# A helical minibinder for the chloroplast ATP synthase epsilon chain

An arginine stands out on the target's strand surface, its long, charged side chain lying beside a patch of leucine, valine and alanine. The target is the chloroplast ATP synthase epsilon chain from Pentapetalae, and a 79-residue minibinder lays two helices across this site. All structures and binding outcomes here are computed predictions, and none has been measured.

Target sequence: MTLLKLCVLTPNQIVWDSEVEQIILSTSSGQIGILPNHIPIATALNIGILRLNSNGQWFSIALMGGVARIANNAITILVKDAKVR

Starting binder: DEEILREGKELIEEAFDKGEEIVASLPEPGKILRAIKEIFDTIVEESPEPIRERVKRFAERMLRRFREKVRRRLEELAQ

Co-folded model of the target and the binder:
């Protein structure tokens, strides 16, 4: 299984910075399942929910205000605020 | 094409604004600089051929501005 590099940054902290097994990003415009070799995209976020699987465990991170970039099996998210749920 | 160009510039500006906030407060400005460059490169790659060079020039201008913010932050951290 190919791991995905996930980095979630806010002005206050680095919320997530590791490799994970699976990522699903839900935004107001739709849901993006992140697969290996996904076509490169960058998109604005108003409100989103990031679901990730790390070591067989699912986590949810609520995201507010920012940008997400997906390319080269890496996901980079810069947001004003993020809460791990 | 002009609407798509506008949208590309707006996304670059949004990323710049968030990066600016983050670089001002996190202790690793090099990490955010790499993230910003990667985001700008992806936005340029997404752009259709007719406007890609225009988006690229705008992204390059914004990246120069962002590098200066990183340089100043590194000086602050060294003090």
């Amino acid at each position: 299984m190919t791991l995905l590099k996930l980095c979630v940054l806010t002005p206050n902290q680095i919320v997530w910075d590791s490799e994970v097994e699976q990522i699903i990003l839900s935004t107001s415009s739709g849901q993006i399942g992140i697969l290996p070799n996904h076509i490169p995209i960058a998109t604005a976020l108003n409100i989103g929910i990031l679901r990730l699987n790390s070591n067989g465990q699912w986590f949810s991170i609520a995201l507010m205000g920012g940008v997400a970039r997906i390319a080269n099996n890496a996901i980079t998210i810069l947001v004003k605020d993020a809460k791990v749920r | 094409d002009e609407e798509i160009l506008r949208e590309g510039k707006e996304l670059i500006e949004e990323a710049f604004d968030k990066g600016e906030e983050i670089v001002a407060s996190l202790p690793e400005p090099g990490k955010i600089l790499r993230a910003i460059k990667e985001i700008f490169d992806t936005i340029v790659e997404e752009s259709p051929e007719p406007i890609r060079e225009r988006v690229k020039r705008f992204a390059e201008r914004m990246l120069r501005r962002f590098r200066e913010k990183v340089r100043r932050r590194l000086e602050e951290l060294a003090q």

Each variant is built on the current lead, the best design so far, and compared with it.

## 1. p.Lys18Leu

The p.Lys18Leu variant is predicted to bind far better and becomes the current lead. On binder helix 1, Lys18 lies against target Gly66 and Lys80. Leucine keeps the Lys80 contact and reaches Pro11, Leu78 and Val79. It probably helps by covering nonpolar surface and removing a positive charge beside the target's lysine.

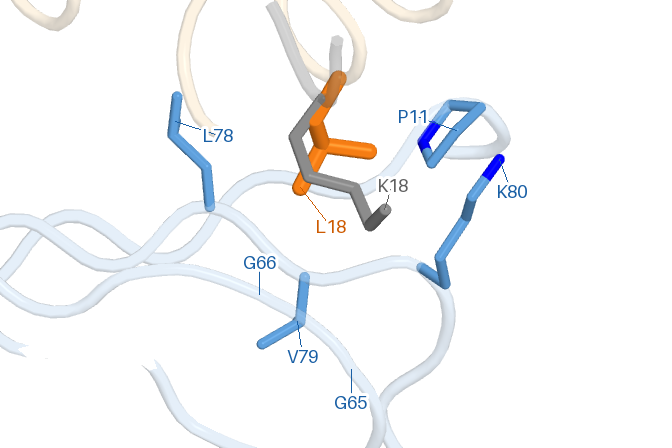
The p.Lys18Leu replacement, old side chain gray and new orange, with target residues including Pro11, Leu78 and Lys80 in blue. Only one of the repeated predictions is pictured each time, with dashes for its possible hydrogen bonds; the description keeps to bonds found in a majority of the models.

## 2. p.Ile22Tyr

Summary for p.Ile22Tyr: a large predicted setback. Ile22, on binder helix 1, meets target Leu9, Thr10, Pro11 and Leu78. Tyrosine loses Leu78, and binder Leu26 loses target Gln13, suggesting that the ring is too bulky to settle here. Ile22 stays.

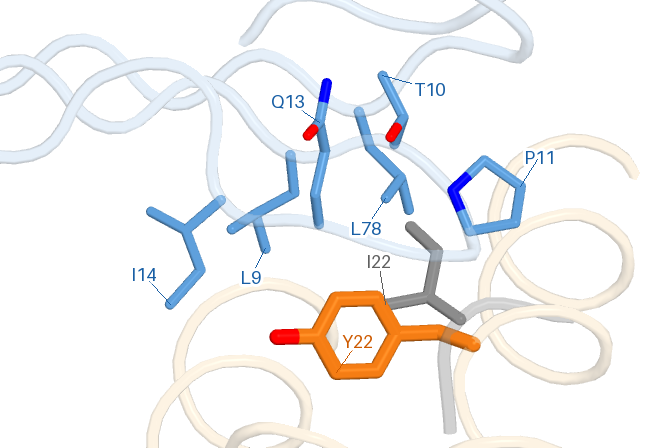
The p.Ile22Tyr replacement with target Leu9, Thr10, Pro11 and Leu78.

## 3. p.Leu18Phe

What p.Leu18Phe does to predicted binding is reduce it sharply. The binder can no longer be placed reliably, so its new contacts are unknown. The space among target Pro11, Leu78, Val79 and Lys80 may accept leucine but not a rigid ring. Leu18 stays.

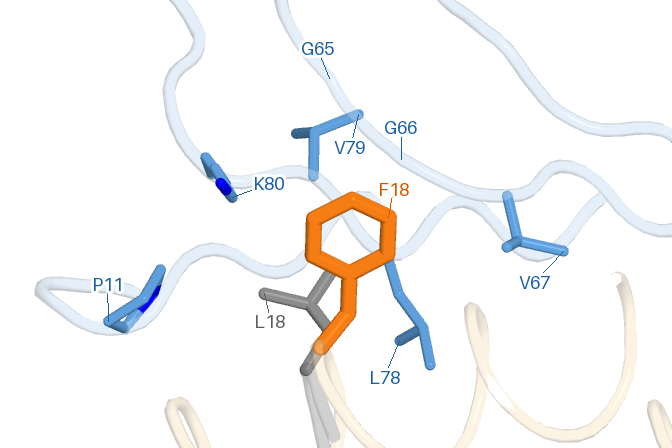
The p.Leu18Phe replacement with target Pro11, Leu78, Val79 and Lys80.

## 4. p.Ala15Met

For p.Ala15Met, the computed verdict is strongly unfavorable. Ala15, on binder helix 1, only grazes target Val67 and Leu78, yet methionine leaves the bound arrangement uncertain. Light contact need not mean spare room, and a longer side chain may push the helix away. Ala15 stays.

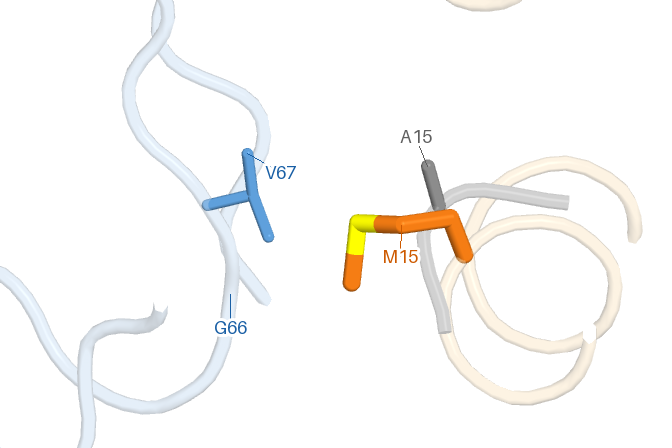
The p.Ala15Met replacement with target Gly66 and Val67.

## 5. p.Ile22Val and p.Thr42Ser

Predicted affinity for p.Ile22Val with p.Thr42Ser falls steeply, and both are dropped. In the lead, Ile22 covers target Leu9 and Leu78, while Thr42 on helix 2 touches target Pro40, Ile41 and Ala42 and hydrogen-bonds to Arg69. Each replacement removes a methyl group, perhaps loosening the fit, but no dependable complex emerges and neither can be blamed alone.

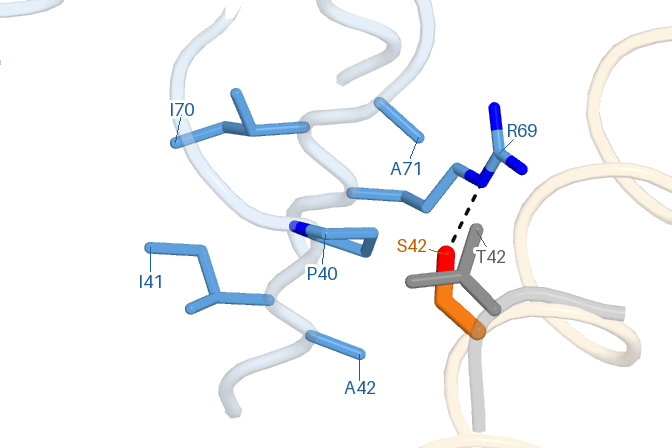
The p.Thr42Ser replacement with target Pro40, Ile41, Ala42 and Arg69.

## 6. p.Leu18Asn and p.Glu38Asn

On this prediction, p.Leu18Asn with p.Glu38Asn would make binding much weaker. Polar Asn18 only skims the patch that leucine covers. On binder helix 2, Asn38 has a backbone hydrogen bond with target Arg69 but lacks glutamate's salt bridge to it and hydrogen bond to Thr76. Either replacement could be costly, and neither is kept.

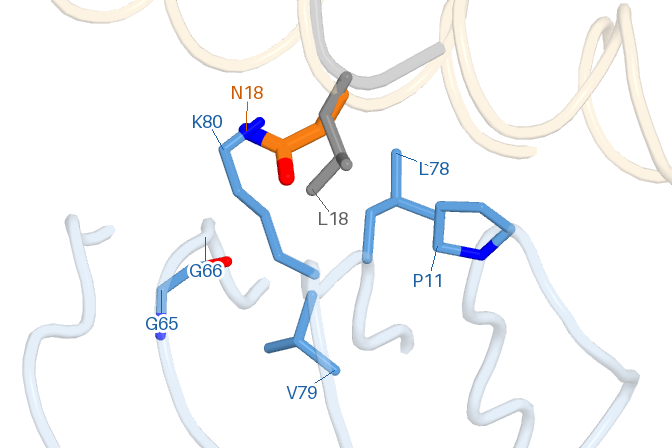
The p.Leu18Asn replacement with target Pro11, Leu78, Val79 and Lys80.

## 7. p.Glu21Arg and p.Thr42Ile

The variant with p.Glu21Arg and p.Thr42Ile is one to drop, predicted to bind far worse. In the lead, Glu21 on helix 1 forms a salt bridge with target Lys80, which arginine might repel. Isoleucine lacks the hydroxyl that binder Thr42 can offer target Arg69. Both explanations are tentative, since the modelled placement is unreliable.

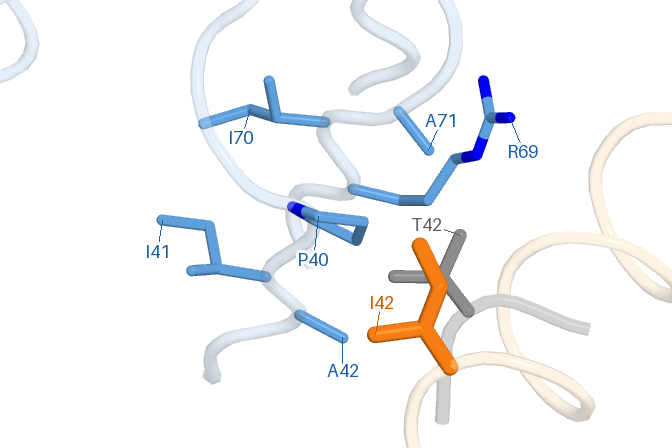
The p.Thr42Ile replacement with target Pro40, Ile41, Ala42 and Arg69.

## 8. p.Ala35Met

Summary for p.Ala35Met: a predicted improvement, and the new lead. Ala35, on binder helix 2, hardly reaches target Leu9, Thr76 and Leu78, whereas methionine rests against Cys7, Leu9 and Thr76. Its flexible, nonpolar chain probably fills spare space, outweighing losses that include the hydrogen bond from binder Glu38 to target Thr76.

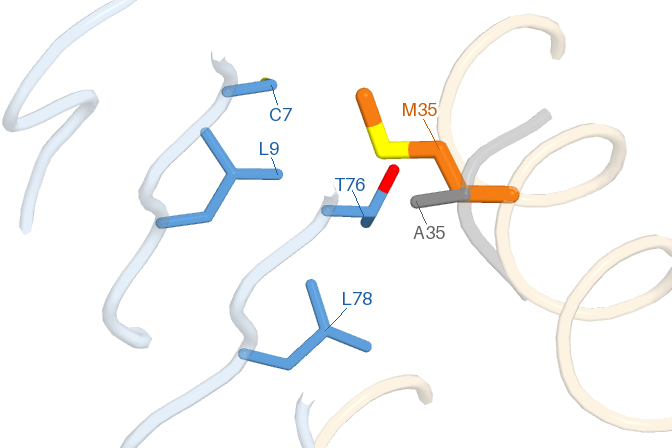
The p.Ala35Met replacement with target Cys7, Leu9, Thr76 and Leu78.

## 9. p.Ile36Val

What p.Ile36Val does to modelled binding is essentially nothing. Either side chain on binder helix 2 just brushes target Leu78, so the extra methyl group seems to contribute little. The lead keeps Ile36.

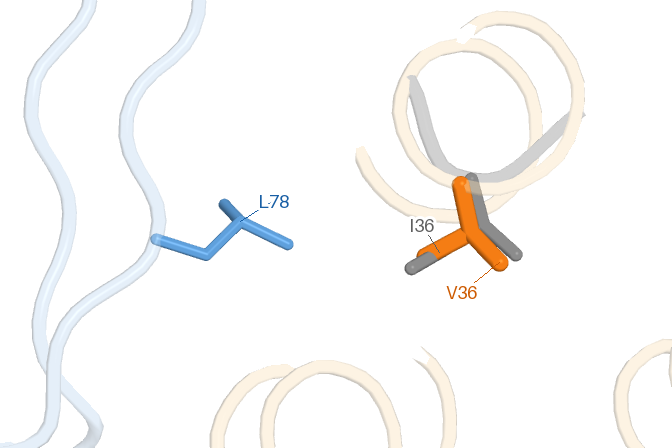
The p.Ile36Val replacement with target Leu78.

## 10. p.Leu26Phe and p.Pro29Gly

For p.Leu26Phe with p.Pro29Gly, the predicted verdict is unfavorable, and both are dropped. In the binder's loop, Leu26 touches target Gln13, and phenylalanine adds Asn12 and Ile14. Elsewhere, binder Leu11 loses target Ala42. Binder position 29 makes no lasting contact either way, though glycine could loosen helix 2. A wider local footprint does not guarantee a better design.

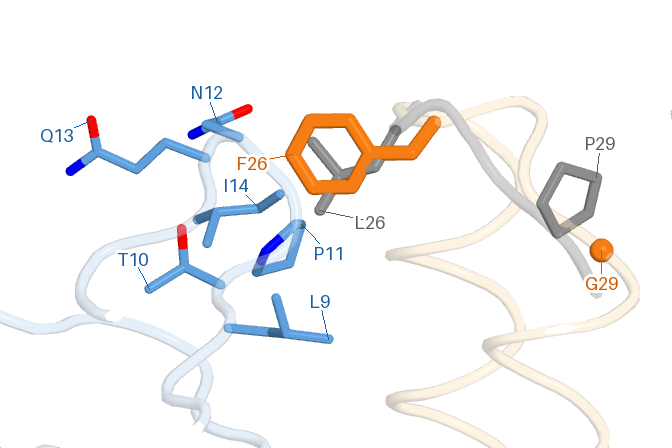
The p.Leu26Phe and p.Pro29Gly replacements with target Asn12, Gln13 and Ile14.

## 11. p.Leu11Gln and p.Ile39Leu

Predicted affinity for p.Leu11Gln with p.Ile39Leu goes down, so the lead stands. Leu11, on binder helix 1, covers target Ala42, Thr43, Ala44 and Val67, which glutamine scarcely engages. On helix 2, Leu39 keeps target Arg69 but trades Leu78 for Val67. Lost nonpolar contact at position 11 is a plausible cause, though it is not tested alone.

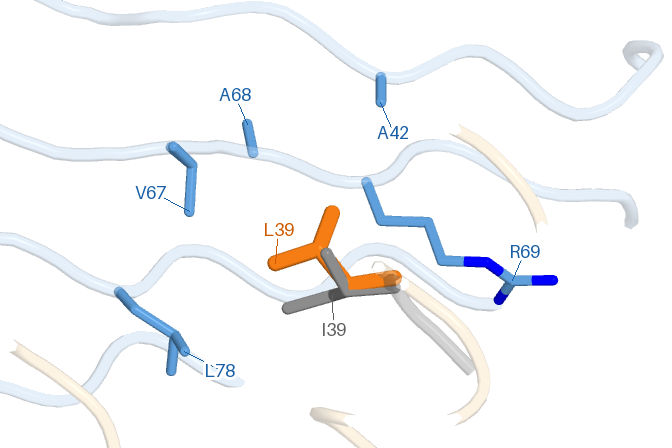
The p.Ile39Leu replacement with target Val67, Arg69 and Leu78.

## 12. p.Glu14Thr and p.Lys31Arg

On this prediction, p.Glu14Thr with p.Lys31Arg would make binding stronger, and both enter the lead. On binder helix 1, Thr14 still touches target Gly66 but gives up glutamate's hydrogen bond to its backbone. On helix 2, Arg31 preserves the salt bridge to target Asp17. Binder Leu18 and Ile39 gain contact with target Pro11 and Val67, respectively, so the pair may seat the helices better.

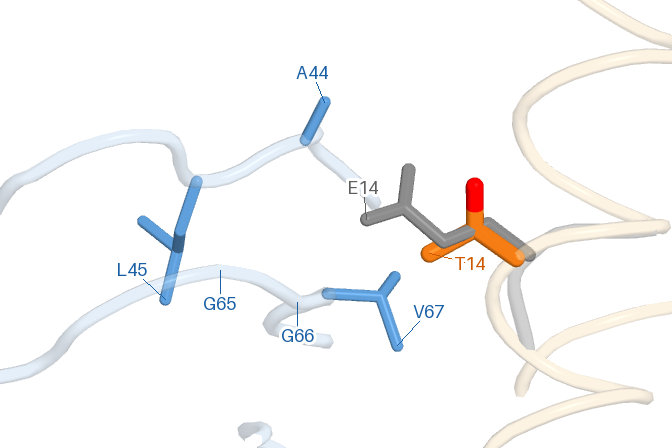
The p.Glu14Thr replacement with target Gly65, Gly66 and Val67.

## 13. p.Ser25Tyr and p.Leu26Ser

The variant with p.Ser25Tyr and p.Leu26Ser brings no predicted gain or loss and is not kept. Where binder helix 1 runs into the loop, Ser25 hydrogen-bonds to the backbone of target Pro11, and Leu26 touches Gln13. Neither new residue holds a contact, which suggests that this edge contributes little.

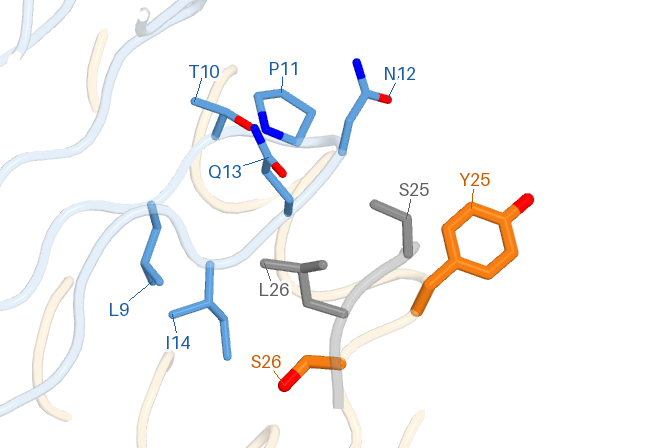
The p.Ser25Tyr and p.Leu26Ser replacements with target Pro11, Asn12 and Gln13.

## 14. p.Glu21Ala

Summary for p.Glu21Ala: a neutral change in predicted binding. Binder Glu21 touches target Pro11, with no salt bridge to Lys80 in this lead. Alanine keeps the Pro11 contact, so the charge appears dispensable. The lead retains Glu21.

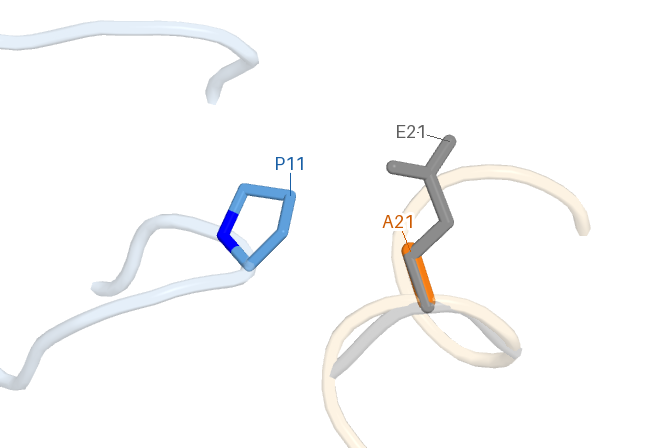
The p.Glu21Ala replacement with target Pro11.

## 15. p.Glu38Tyr and p.Thr42Tyr

What p.Glu38Tyr with p.Thr42Tyr does to expected binding is reduce it greatly, and both are dropped. The lead holds target Arg69 through a salt bridge from Glu38 and a hydrogen bond from Thr42. The tyrosines remove the charge and may crowd the arginine, but there is no trustworthy structure to confirm this.

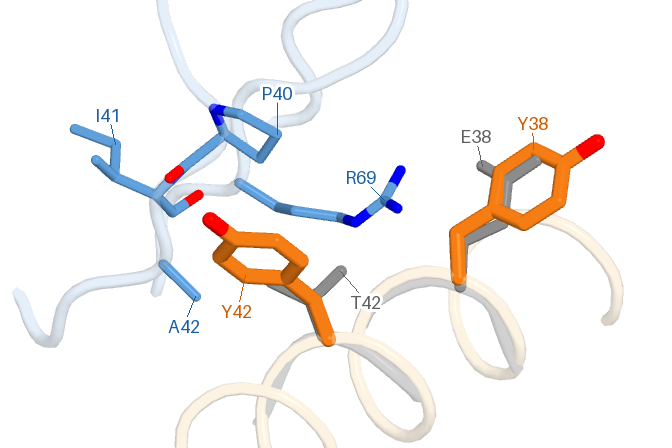
The p.Glu38Tyr and p.Thr42Tyr replacements with target Pro40, Ile41, Ala42 and Arg69.

## 16. p.Ser25Asn

For p.Ser25Asn, the computed verdict is neutral. Binder Asn25 loses serine's hydrogen bond to the backbone of target Pro11, while neighboring Leu26 gains target Leu9. That bond again seems inessential. Ser25 stays.

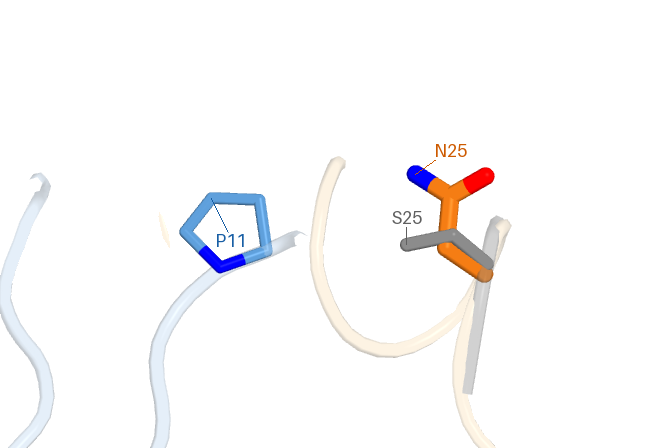
The p.Ser25Asn replacement with target Pro11.

## 17. p.Ile36Val

Predicted affinity for p.Ile36Val, now made alongside Thr14 and Arg31, stays about the same. Contact with target Leu78 remains marginal for both side chains, as in variant 9. Ile36 is retained.

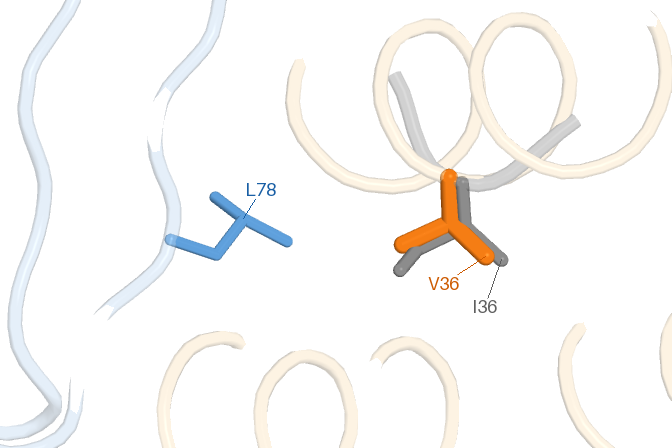
The p.Ile36Val replacement with target Leu78.

## 18. p.Glu46Thr

On this prediction, p.Glu46Thr would make binding stronger, and it is kept. Glu46, on binder helix 2, touches target Ile41 and Ala42 and hydrogen-bonds to the Ala42 backbone. Threonine instead meets target Pro40, which binder Thr42 releases. A compact side chain may suit the proline ring, but the contacts are mostly losses and do not readily explain the gain.

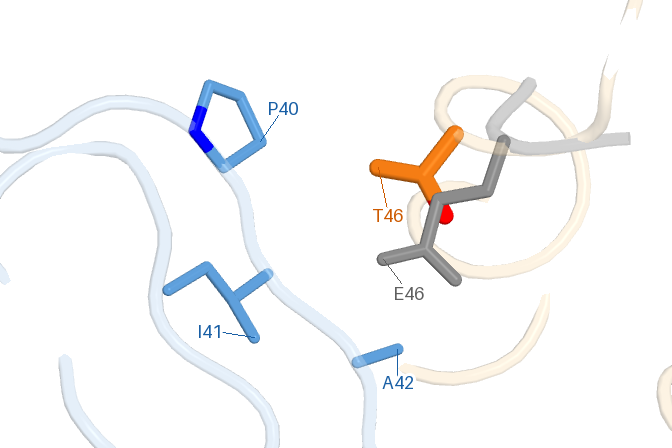
The p.Glu46Thr replacement with target Pro40, Ile41 and Ala42.

## What this target wants from a binder

The best design carries p.Glu14Thr, p.Lys18Leu, p.Lys31Arg, p.Ala35Met and p.Glu46Thr. It is predicted to bind far better than the start, with a confidently modelled interface.

Final binder: DEEILREGKELIETAFDLGEEIVASLPEPGRILRMIKEIFDTIVETSPEPIRERVKRFAERMLRRFREKVRRRLEELAQ

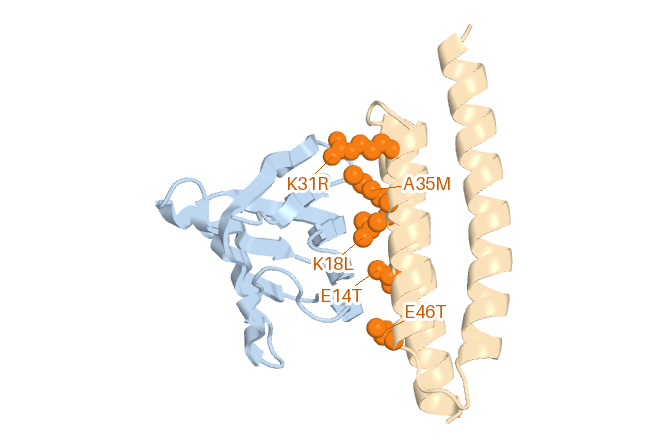
The final complex, target pale blue and binder pale orange, with side chains that differ from the start as orange spheres.

The predictions favor well-fitted, nonaromatic hydrophobic side chains over target Leu9, Pro11 and Leu78: leucine at binder position 18, isoleucine at 22 and methionine at 35. Near target Val67 they favor a small Ala15 and, on paired evidence only, Leu11 and Ile39.

Around target Arg69, the favored designs keep the salt bridge from binder Glu38 and the hydrogen bond from Thr42, although neither residue is tested alone. Threonine is preferred to glutamate at binder position 46, beside target Pro40. Binder Thr14 and Arg31 are favored as a pair, with the positive charge facing target Asp17.

Binder positions 21, 25, 26 and 36 tolerate some change. The predictions argue against aromatic rings at 18 or 22, a long side chain at 15, and combinations that make 11 or 18 polar or replace the partners of target Arg69 at 38 and 42.